# Antibody mutations against adenosylcobinamide kinase

This site asks a binder to cover exposed aromatic rings while also satisfying nearby arginines, acidic side chains and the backbone of a glycine-rich loop. It belongs to adenosylcobinamide kinase/adenosylcobinamide-phosphate guanylyltransferase from Bacillales, and the binder is an antibody Fv. All structures and binding outcomes here come from computation, not measurement.

Target sequence: MHIFFGGAHNGKREYVKRLLGEKEAEWIEAGGLEKLPHPRRGTVVLAGMESYLSKNHSVEEEAVSDVMRFVDAADRDSLVLIITDIGRGIVPVDAHERWLRDTCGRLNQRLFKKAGRITRIWYGLAEEIR

Starting design: VH: QVQLVQSGAEVKKPGASVKVSCKASGYTFTDYDIHWVRQAPGQGLEWMGYIIPYTGLTKYNEKFKGKATMTSDTSASTAYMELSSLRSDDTAVYYCARLGEDGPTFAYWGQGTTVTVSS VL: DIVMTQSPSTLSASVGDRVTITCKASQSISKRLAWYQQKPGKAPKLLISDASKLQSGVPSRFSGSGSGTEFTLTISSLQPDDFATYFCQQYNNVPLTFGQGTKLEIK

Predicted starting complex, target first:
């Protein structure tokens, strides 16, 4: 599993598209979905998990289980995750936004432990940190 | 206002270890990396690596892999760097630093921690 | 690793002089270069980012220029407070690397 990690609007999707080039891949933009599909065999790119969780969950354990089911069903060596760091800035006043920040933080730590490769996208740089 | 306050000077013998602390205030600790930079006596600056407190992820300069271990305690807004198997050429001032907004530039620095290794 | 080489290593000058320090990169770093000032016993102070962007609170007598592999720091009229060591730093690639420093001394 390869994770691409960085702040919002820093070109993570464009970078992954260039990296994959003409390679056949299933692109899943989760943010508009009511449930995650069963991943196809081969290369799968999952993005927008933060918006997906915000829309579809309010209990951390259920949110984590939902994402981990998808990760466990995918081809480990070909799975690509695009993760947005939403933990930056002032802690949100809204309780649901606070829950999302905290839930994504803990979920991301679990995903980082499973990743074979992690690439950080920051300040116009792509840096492999694992 | 952003402040980074480091632990005091240390005198160690070869083979010992030392753990330097860097307490942050004036900003949300988990929002920014903490970098470590060393300066040997009369020498220039060497970047050692960073920790991302939000995730616990670290990146080390290859020169310091196995020598330095970077950790953080988010509840204490404190980053740590441990140096193991100290040798005399580990004698240096060790700085923690935080990035500014313009890129990987060091806008905020701790006061430095002098580590002296002598037999 | 990108090697940053400063010249001169030591520079003697008088108050009121115009001073120029050069920094060369072993490969192109675009404009991803910073300058720092360091006084004895103190942490470095960021002066300039993006080769030429003056940081808040830095006197206008400091200026930077360059792109690619060659960069300069200029002090237009040296003041007593400016006697220090100056470092360049590239941030185009990890590891982040510094020049060896230029010590600016009173003549």
């Amino acid at each position: 599993m390869h994770i691409f990690f960085g702040g919002a609007h820093n070109g993570k999707r464009e970078y992954v598209k260039r990296l994959l080039g003409e390679k056949e891949a299933e692109w899943i933009e989760a943010g508009g979905l009511e449930k995650l599909p069963h991943p196809r065999r081969g290369t799968v790119v999952l993005a927008g998990m933060e918006s997906y969780l915000s829309k579809n969950h309010s209990v951390e354990e259920e949110a984590v289980s939902d994402v981990m089911r998808f990760v466990d069903a995918a081809d480990r060596d070909s799975l690509v995750l695009i993760i947005t760091d939403i933990g930056r800035g002032i802690v949100p006043v809204d309780a649901h936004e606070r829950w999302l920040r905290d839930t994504c933080g803990r979920l991301n730590q679990r995903l980082f432990k499973k990743a074979g490769r992690i690439t950080r996208i920051w300040y116009g740089l792509a840096e492999e940190i694992r | 206002q952003v402040q980074l306050v480091q632990s005091g000077a240390e005198v160690k013998k070869p083979g010992a270890s030392v753990k330097v602390s860097c307490k942050a205030s004036g900003y949300t600790f988990t929002d920014y990396d903490i970098h470590w930079v060393r300066q040997a006596p009369g020498q220039g600056l060497e970047w050692m690596g960073y920790i991302i407190p939000y995730t616990g992820l670290t990146k080390y300069n290859e020169k310091f892999k196995g020598k330095a271990t970077m950790t953080s305690d988010t509840s204490a807004s404190t980053a740590y760097m441990e140096l193991s198997s100290l040798r005399s050429d580990d004698t240096a001032v060790y700085y923690c630093a935080r990035l500014g907004e313009d890129g990987p530039t060091f806008a905020y620095w701790g006061q430095g921690t002098t580590v002296t290794v002598s037999s | 690793d990108i090697v940053m080489t400063q010249s001169p290593s030591t520079l003697s000058a008088s108050v009121g002089d115009r001073v120029t320090i050069t920094c060369k990169a072993s490969q192109s770093i675009s404009k991803r270069l910073a300058w720092y000032q360091q006084k004895p016993g103190k942490a470095p102070k960021l002066l300039i980012s993006d080769a030429s962007k003056l940081q808040s609170g830095v006197p206008s007598r400091f200026s930077g220029s360059g792109s690619g592999t060659e960069f300069t720091l200029t002090i237009s009229s040296l003041q007593p407070d400016d006697f220090a060591t100056y470092f360049c730093q590239q941030y185009n690639n990890v590891p982040l690397t510094f020049g060896q420093g230029t010590k600016l001394e009173i003549k």

H: and L: mark the antibody's heavy and light chains, and unprefixed residues are the target's. Numbering runs sequentially along each chain. Every candidate is made from, and compared with, the best design so far.

## H:Tyr32Gly + H:Thr55Asn + H:Gly100Leu + H:Pro104Thr

Predicted affinity is much lower, with no reliable binding pose. In the starting design, H:Thr55 rests against Phe5 and Phe112, and H:Pro104 against Trp122 and Tyr123. More polar replacements may suit these rings poorly, though the four mutations cannot be separated.

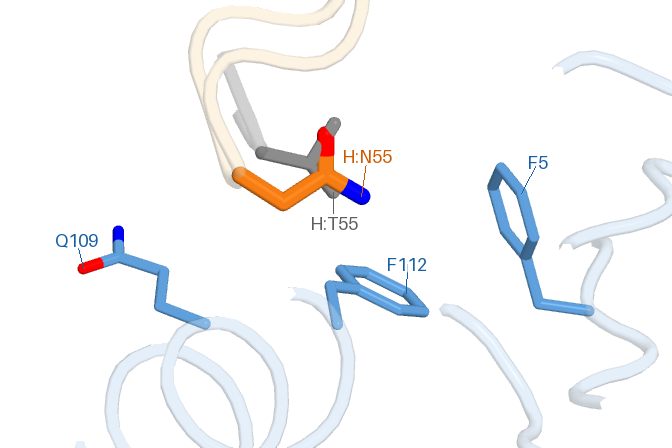
H:Thr55Asn near Phe5 and Phe112, with the old side chain gray, the new one orange and target residues blue. Dashes in these pictures mark polar contacts in a single prediction; the text goes by what most predictions agree on, which may be fewer bonds.

## H:Thr55Phe

Computed binding goes up, and the mutation is kept. This CDR-H2 position still touches Phe5 and Phe112 and now reaches Asp85 and Asn108. H:Ile52 and H:Leu57 also settle against Phe5, although H:Leu57 leaves Ile129. The ring probably fills space that threonine leaves open.

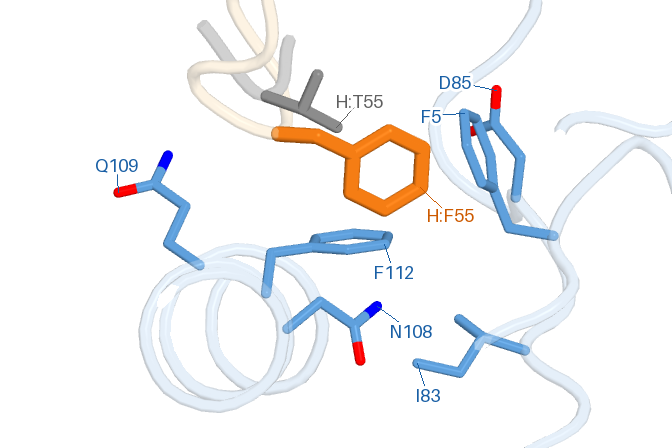
H:Thr55Phe with Phe5, Asp85, Asn108 and Phe112.

## H:Asp31Asn + H:Tyr54Ile + H:Phe55Thr + H:Gly103Lys

This candidate has lower predicted affinity. H:Asn31 trades the salt bridge with Arg101 for hydrogen bonds to Arg88 and Gly89, and H:Ile54 lacks the tyrosine's bonds to the target helix. H:Thr55 touches only Phe112, and undoing the earlier gain plausibly explains part of the decline.

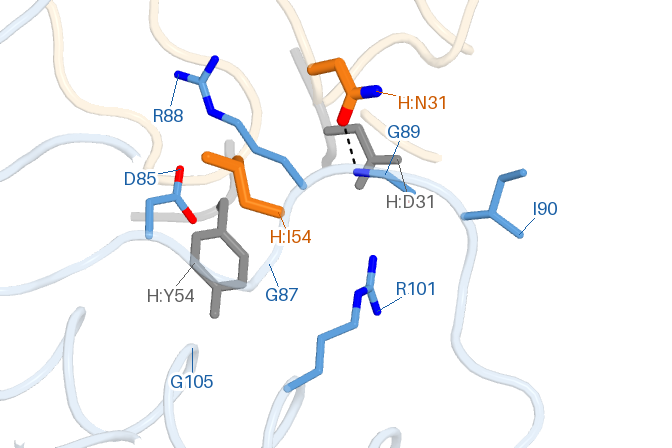
H:Asp31Asn + H:Tyr54Ile with Gly87, Arg88, Gly89 and Arg101.

## H:Phe55Thr + H:Gly103Lys + H:Pro104Met

Computed binding goes down sharply, and the model cannot place the antibody with confidence. The candidate loses both the H:Phe55 ring and the proline lying against Trp122 and Tyr123, whose rigidity may help shape CDR-H3.

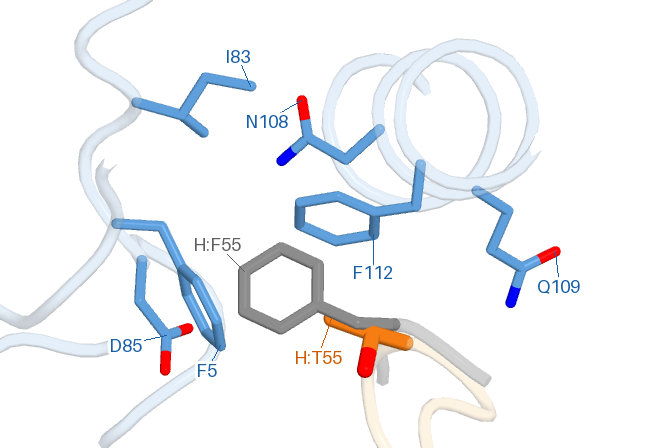
H:Phe55Thr with Phe5, Asn108 and Phe112.

## H:Asp33Glu + H:Tyr54Val + H:Phe55Asp

Predicted affinity is far lower, and the new contacts are uncertain. H:Asp55 would put a negative charge beside Phe5, Phe112 and the like-charged Asp85. Lengthening H:Asp33 could also disturb its salt bridge with Arg120, while valine offers the helix less surface than tyrosine.

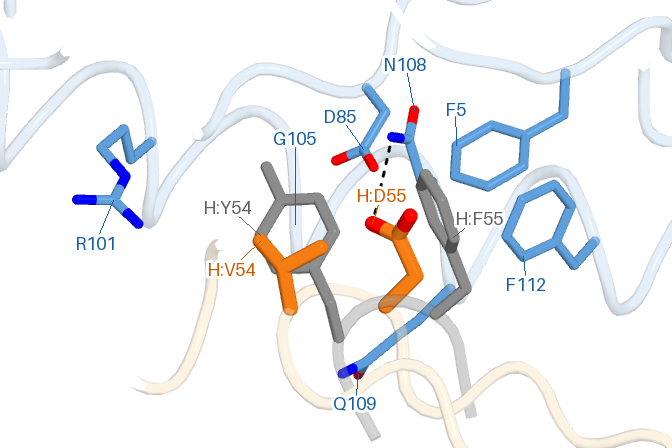
H:Phe55Asp + H:Tyr54Val with Phe5, Asp85, Gly105 and Phe112.

## H:Ile52Gln

With this single mutation, computed binding goes down steeply and no dependable pose remains. H:Ile52 lies against Phe5 and Arg120. Glutamine probably brings an amide into a spot that needs compact hydrocarbon packing.

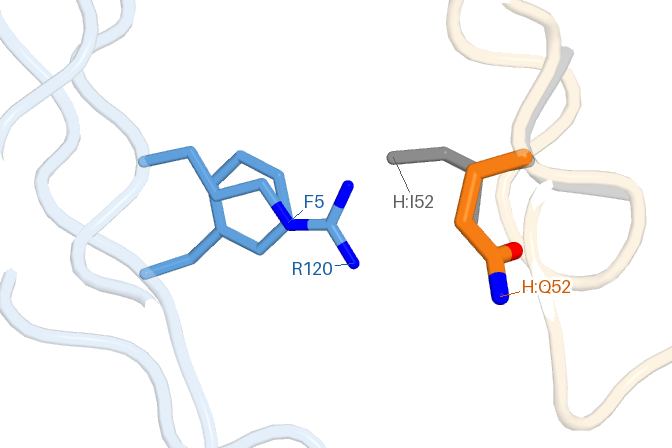
H:Ile52Gln with Phe5 and Arg120.

## H:Asp31Ser + H:Asp102Pro + L:Asn92Gly

Predicted affinity is higher, so all three mutations carry forward. In CDR-H1, H:Ser31 replaces the Arg101 salt bridge with a hydrogen bond and also bonds to the backbone of Gly87 and Gly89. A small hydroxyl group seems to fit this loop well. H:Pro102 makes no lasting contact and L:Gly92 only grazes Leu125, but either could contribute through loop shape.

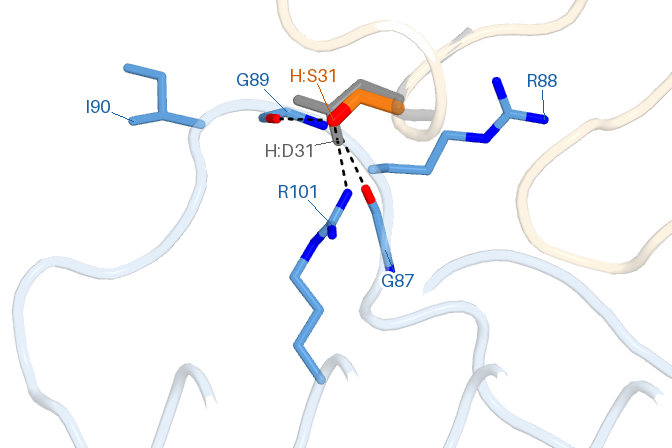
H:Asp31Ser with Gly87, Arg88, Gly89 and Arg101.

## H:Phe55Ile

Computed binding goes down. Isoleucine keeps the contacts with Phe5 and Phe112 but misses Asp85 and Asn108, and new packing of H:His35 and H:Leu99 against Trp122 does not compensate. The ring's reach and shape appear to matter beyond its hydrophobicity.

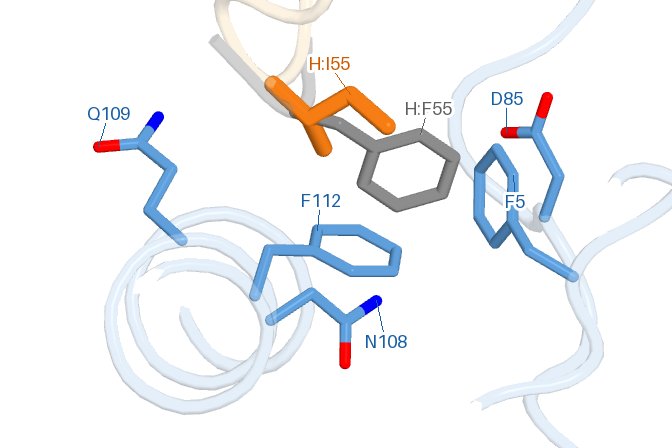
H:Phe55Ile with Phe5, Asp85, Asn108 and Phe112.

## H:Ser31Asn + H:Tyr54Asn + H:Phe55Lys + H:Pro104Leu

The result is much lower predicted affinity. H:Asn31 loses serine's bonds to Gly87 and Arg101, and H:Asn54 keeps only its backbone bond to Gln109. H:Leu104 retains proline's partners. H:Lys55 gains a salt bridge with Asp85, which may not repay the cost of placing a charge among aromatic rings.

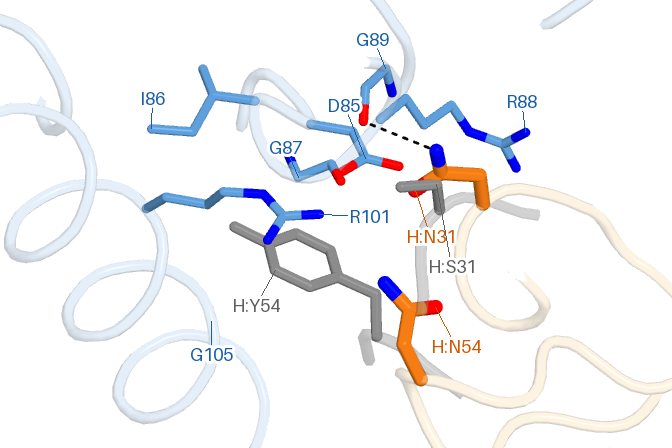
H:Ser31Asn + H:Tyr54Asn with Gly87, Arg88, Arg101 and Gly105.

## H:Ser31Met + H:Asp33Ser + H:Thr58Ser

Computed binding goes far down, leaving no trustworthy pose. Methionine cannot reproduce the hydroxyl bonds of H:Ser31, and H:Ser33 lacks the charge that pairs with Arg88 and Arg120. These seem likelier causes than the change at H:Thr58, which only brushes Ile129.

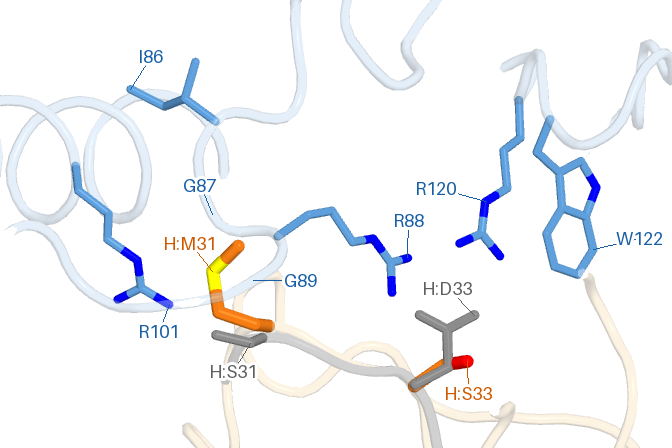
H:Ser31Met + H:Asp33Ser laid onto the earlier design's pose, with Arg88, Arg101 and Arg120.

## H:Ser31Phe + H:Tyr50Arg + H:Gly103Lys + L:Arg32Leu

Predicted affinity is far lower, and the binding geometry is unresolved. Phenylalanine may crowd the glycine-rich loop. H:Arg50 would put a positive charge near Arg120, where tyrosine makes a hydrogen bond, and leucine cannot replace the bond from L:Arg32 to the Tyr123 backbone.

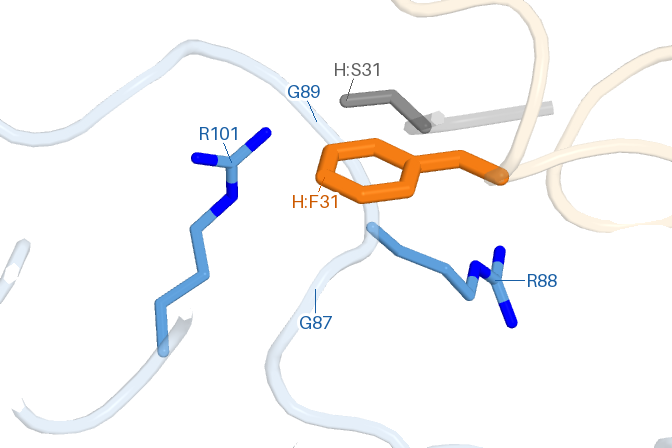
H:Ser31Phe with Gly87, Arg88, Gly89 and Arg101.

## H:Tyr54Ile + H:Leu99Ile + H:Gly103Lys + L:Pro95Leu

Computed binding goes up, making this the best design so far. H:Lys103 now leans on Tyr123, and H:Phe55 gains Gln109 while losing Phe5. H:Ile54 retains just the backbone bond to Gln109, H:Ile99 gives up packing against Tyr123, and L:Leu95 has no stable contact. With so much lost, the contacts do not clearly explain the gain. H:Tyr54Ile and H:Gly103Lys also occur in rejected candidates, so neither earns individual credit.

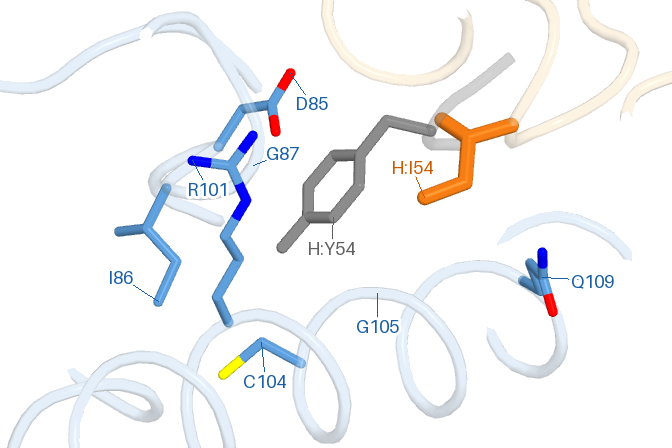
H:Tyr54Ile with Gly87, Arg101, Gly105 and Gln109.

## H:Tyr50Phe + L:Arg32Lys + L:Leu96Phe

This combination has much lower predicted affinity. H:Phe50 touches Arg120 and Glu127 but can no longer hydrogen-bond to them. L:Lys32 preserves the bond to Tyr123, L:Phe96 adds packing against Trp122, and H:Glu101 gains a salt bridge with Arg88. The missing hydroxyl is therefore the leading suspect, though it is not tested alone.

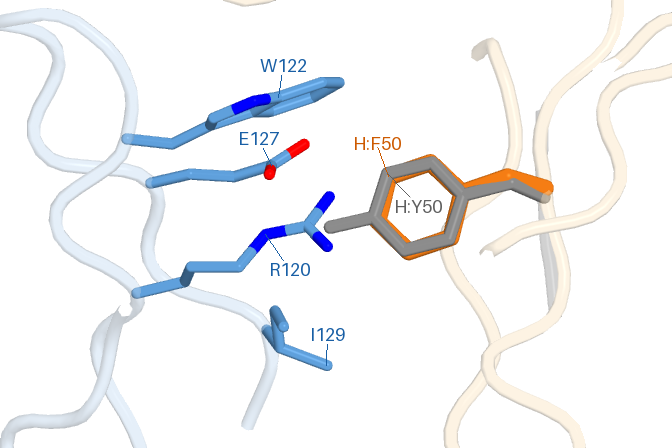
H:Tyr50Phe with Arg120, Trp122, Glu127 and Ile129.

## H:Ile52Ser + H:Phe55Asn + L:Arg32Met + L:Asn93Phe

Computed binding goes down heavily, and no convincing pose emerges. Smaller polar residues replace H:Ile52 and H:Phe55, probably uncovering Phe5 and Phe112. Methionine also lacks the donor groups with which L:Arg32 bonds to Tyr123.

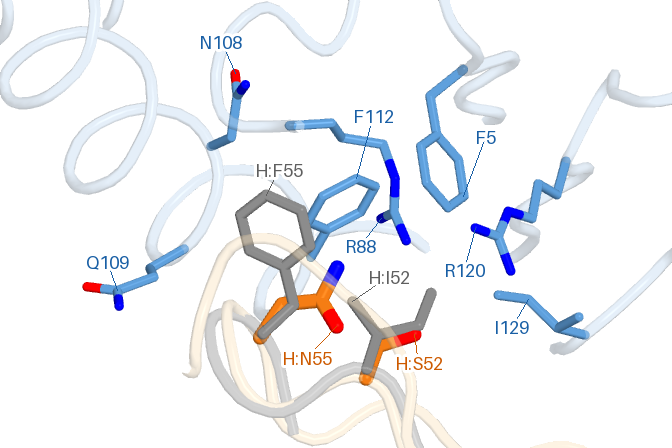
H:Phe55Asn + H:Ile52Ser laid onto the earlier design's pose, with Phe5, Phe112 and Arg120.

## H:Ser31Thr + L:Gly92Asn + L:Asn93Phe

Predicted affinity comes out far lower. H:Thr31 keeps the Gly87 bond and adds a backbone bond to Arg88, but loses Arg101. Nearby, H:Thr28 comes off Val91 and H:Tyr32 off Gly89. Both light-chain positions hardly meet the target before or after.

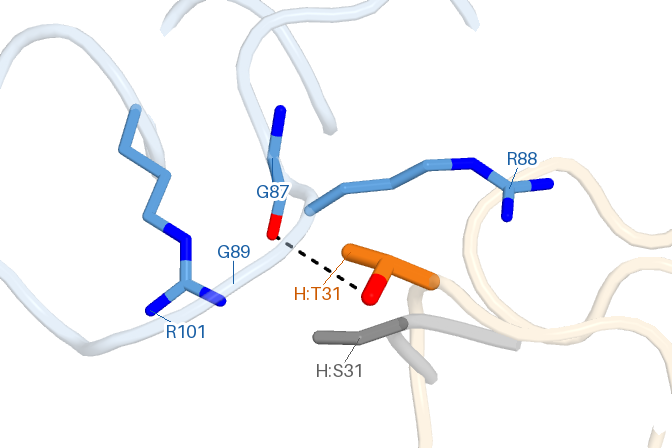
H:Ser31Thr with Gly87, Arg88, Gly89 and Arg101.

## H:Ser31Thr

Computed binding goes down with this mutation alone. The same contacts with Arg101, Val91 and Gly89 disappear, suggesting that an extra methyl group unsettles CDR-H1. The previous candidate's larger drop implicates its light-chain mutations too, although their contacts do not show why.

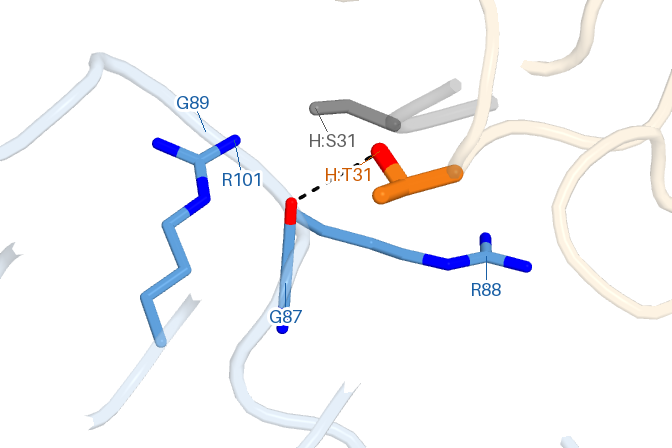
H:Ser31Thr alone, with Gly87, Arg88, Gly89 and Arg101.

## The resulting design

The best design overall carries H:Asp31Ser + H:Tyr54Ile + H:Thr55Phe + H:Leu99Ile + H:Asp102Pro + H:Gly103Lys + L:Asn92Gly + L:Pro95Leu. Its predicted affinity is far higher than the starting design's, and its interface is modelled with confidence.

Final design: VH: QVQLVQSGAEVKKPGASVKVSCKASGYTFTSYDIHWVRQAPGQGLEWMGYIIPIFGLTKYNEKFKGKATMTSDTSASTAYMELSSLRSDDTAVYYCARIGEPKPTFAYWGQGTTVTVSS VL: DIVMTQSPSTLSASVGDRVTITCKASQSISKRLAWYQQKPGKAPKLLISDASKLQSGVPSRFSGSGSGTEFTLTISSLQPDDFATYFCQQYGNVLLTFGQGTKLEIK

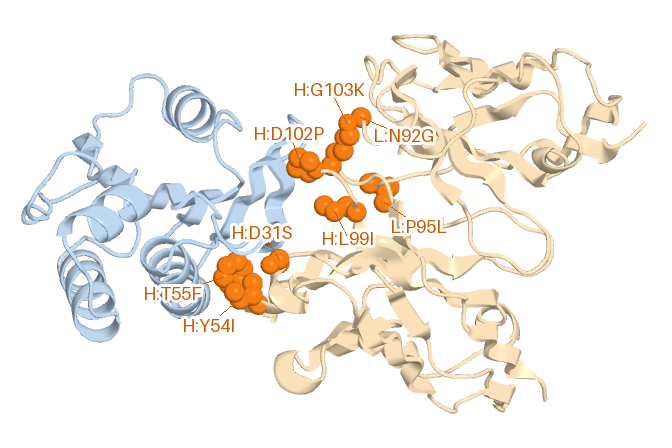
The whole final complex, with the target pale blue, the binder pale orange and side chains that differ from the start as orange spheres.

## What this target wants from a binder

The predictions favor a hydrophobic CDR-H2 over Phe5, Phe112 and the adjoining helix surface, supplied by H:Ile52, H:Phe55 and H:Leu57. Single mutations support H:Phe55 over threonine or isoleucine, and H:Ile52 over glutamine. At the glycine-rich loop they favor the small hydroxyl side chain of H:Ser31, where even threonine lowers predicted affinity.

Combined mutations give less direct support for an acidic H:Asp33 between Arg88 and Arg120, the H:Tyr50 hydroxyl bridging Arg120 and Glu127, and H:Pro104 against Trp122 and Tyr123. H:Lys103 and L:Arg32 complete the modelled contacts around Tyr123.

The predictions argue against polar or charged residues on the phenylalanine patch, added bulk beside the glycine-rich loop, and removing the polar partners of Arg120.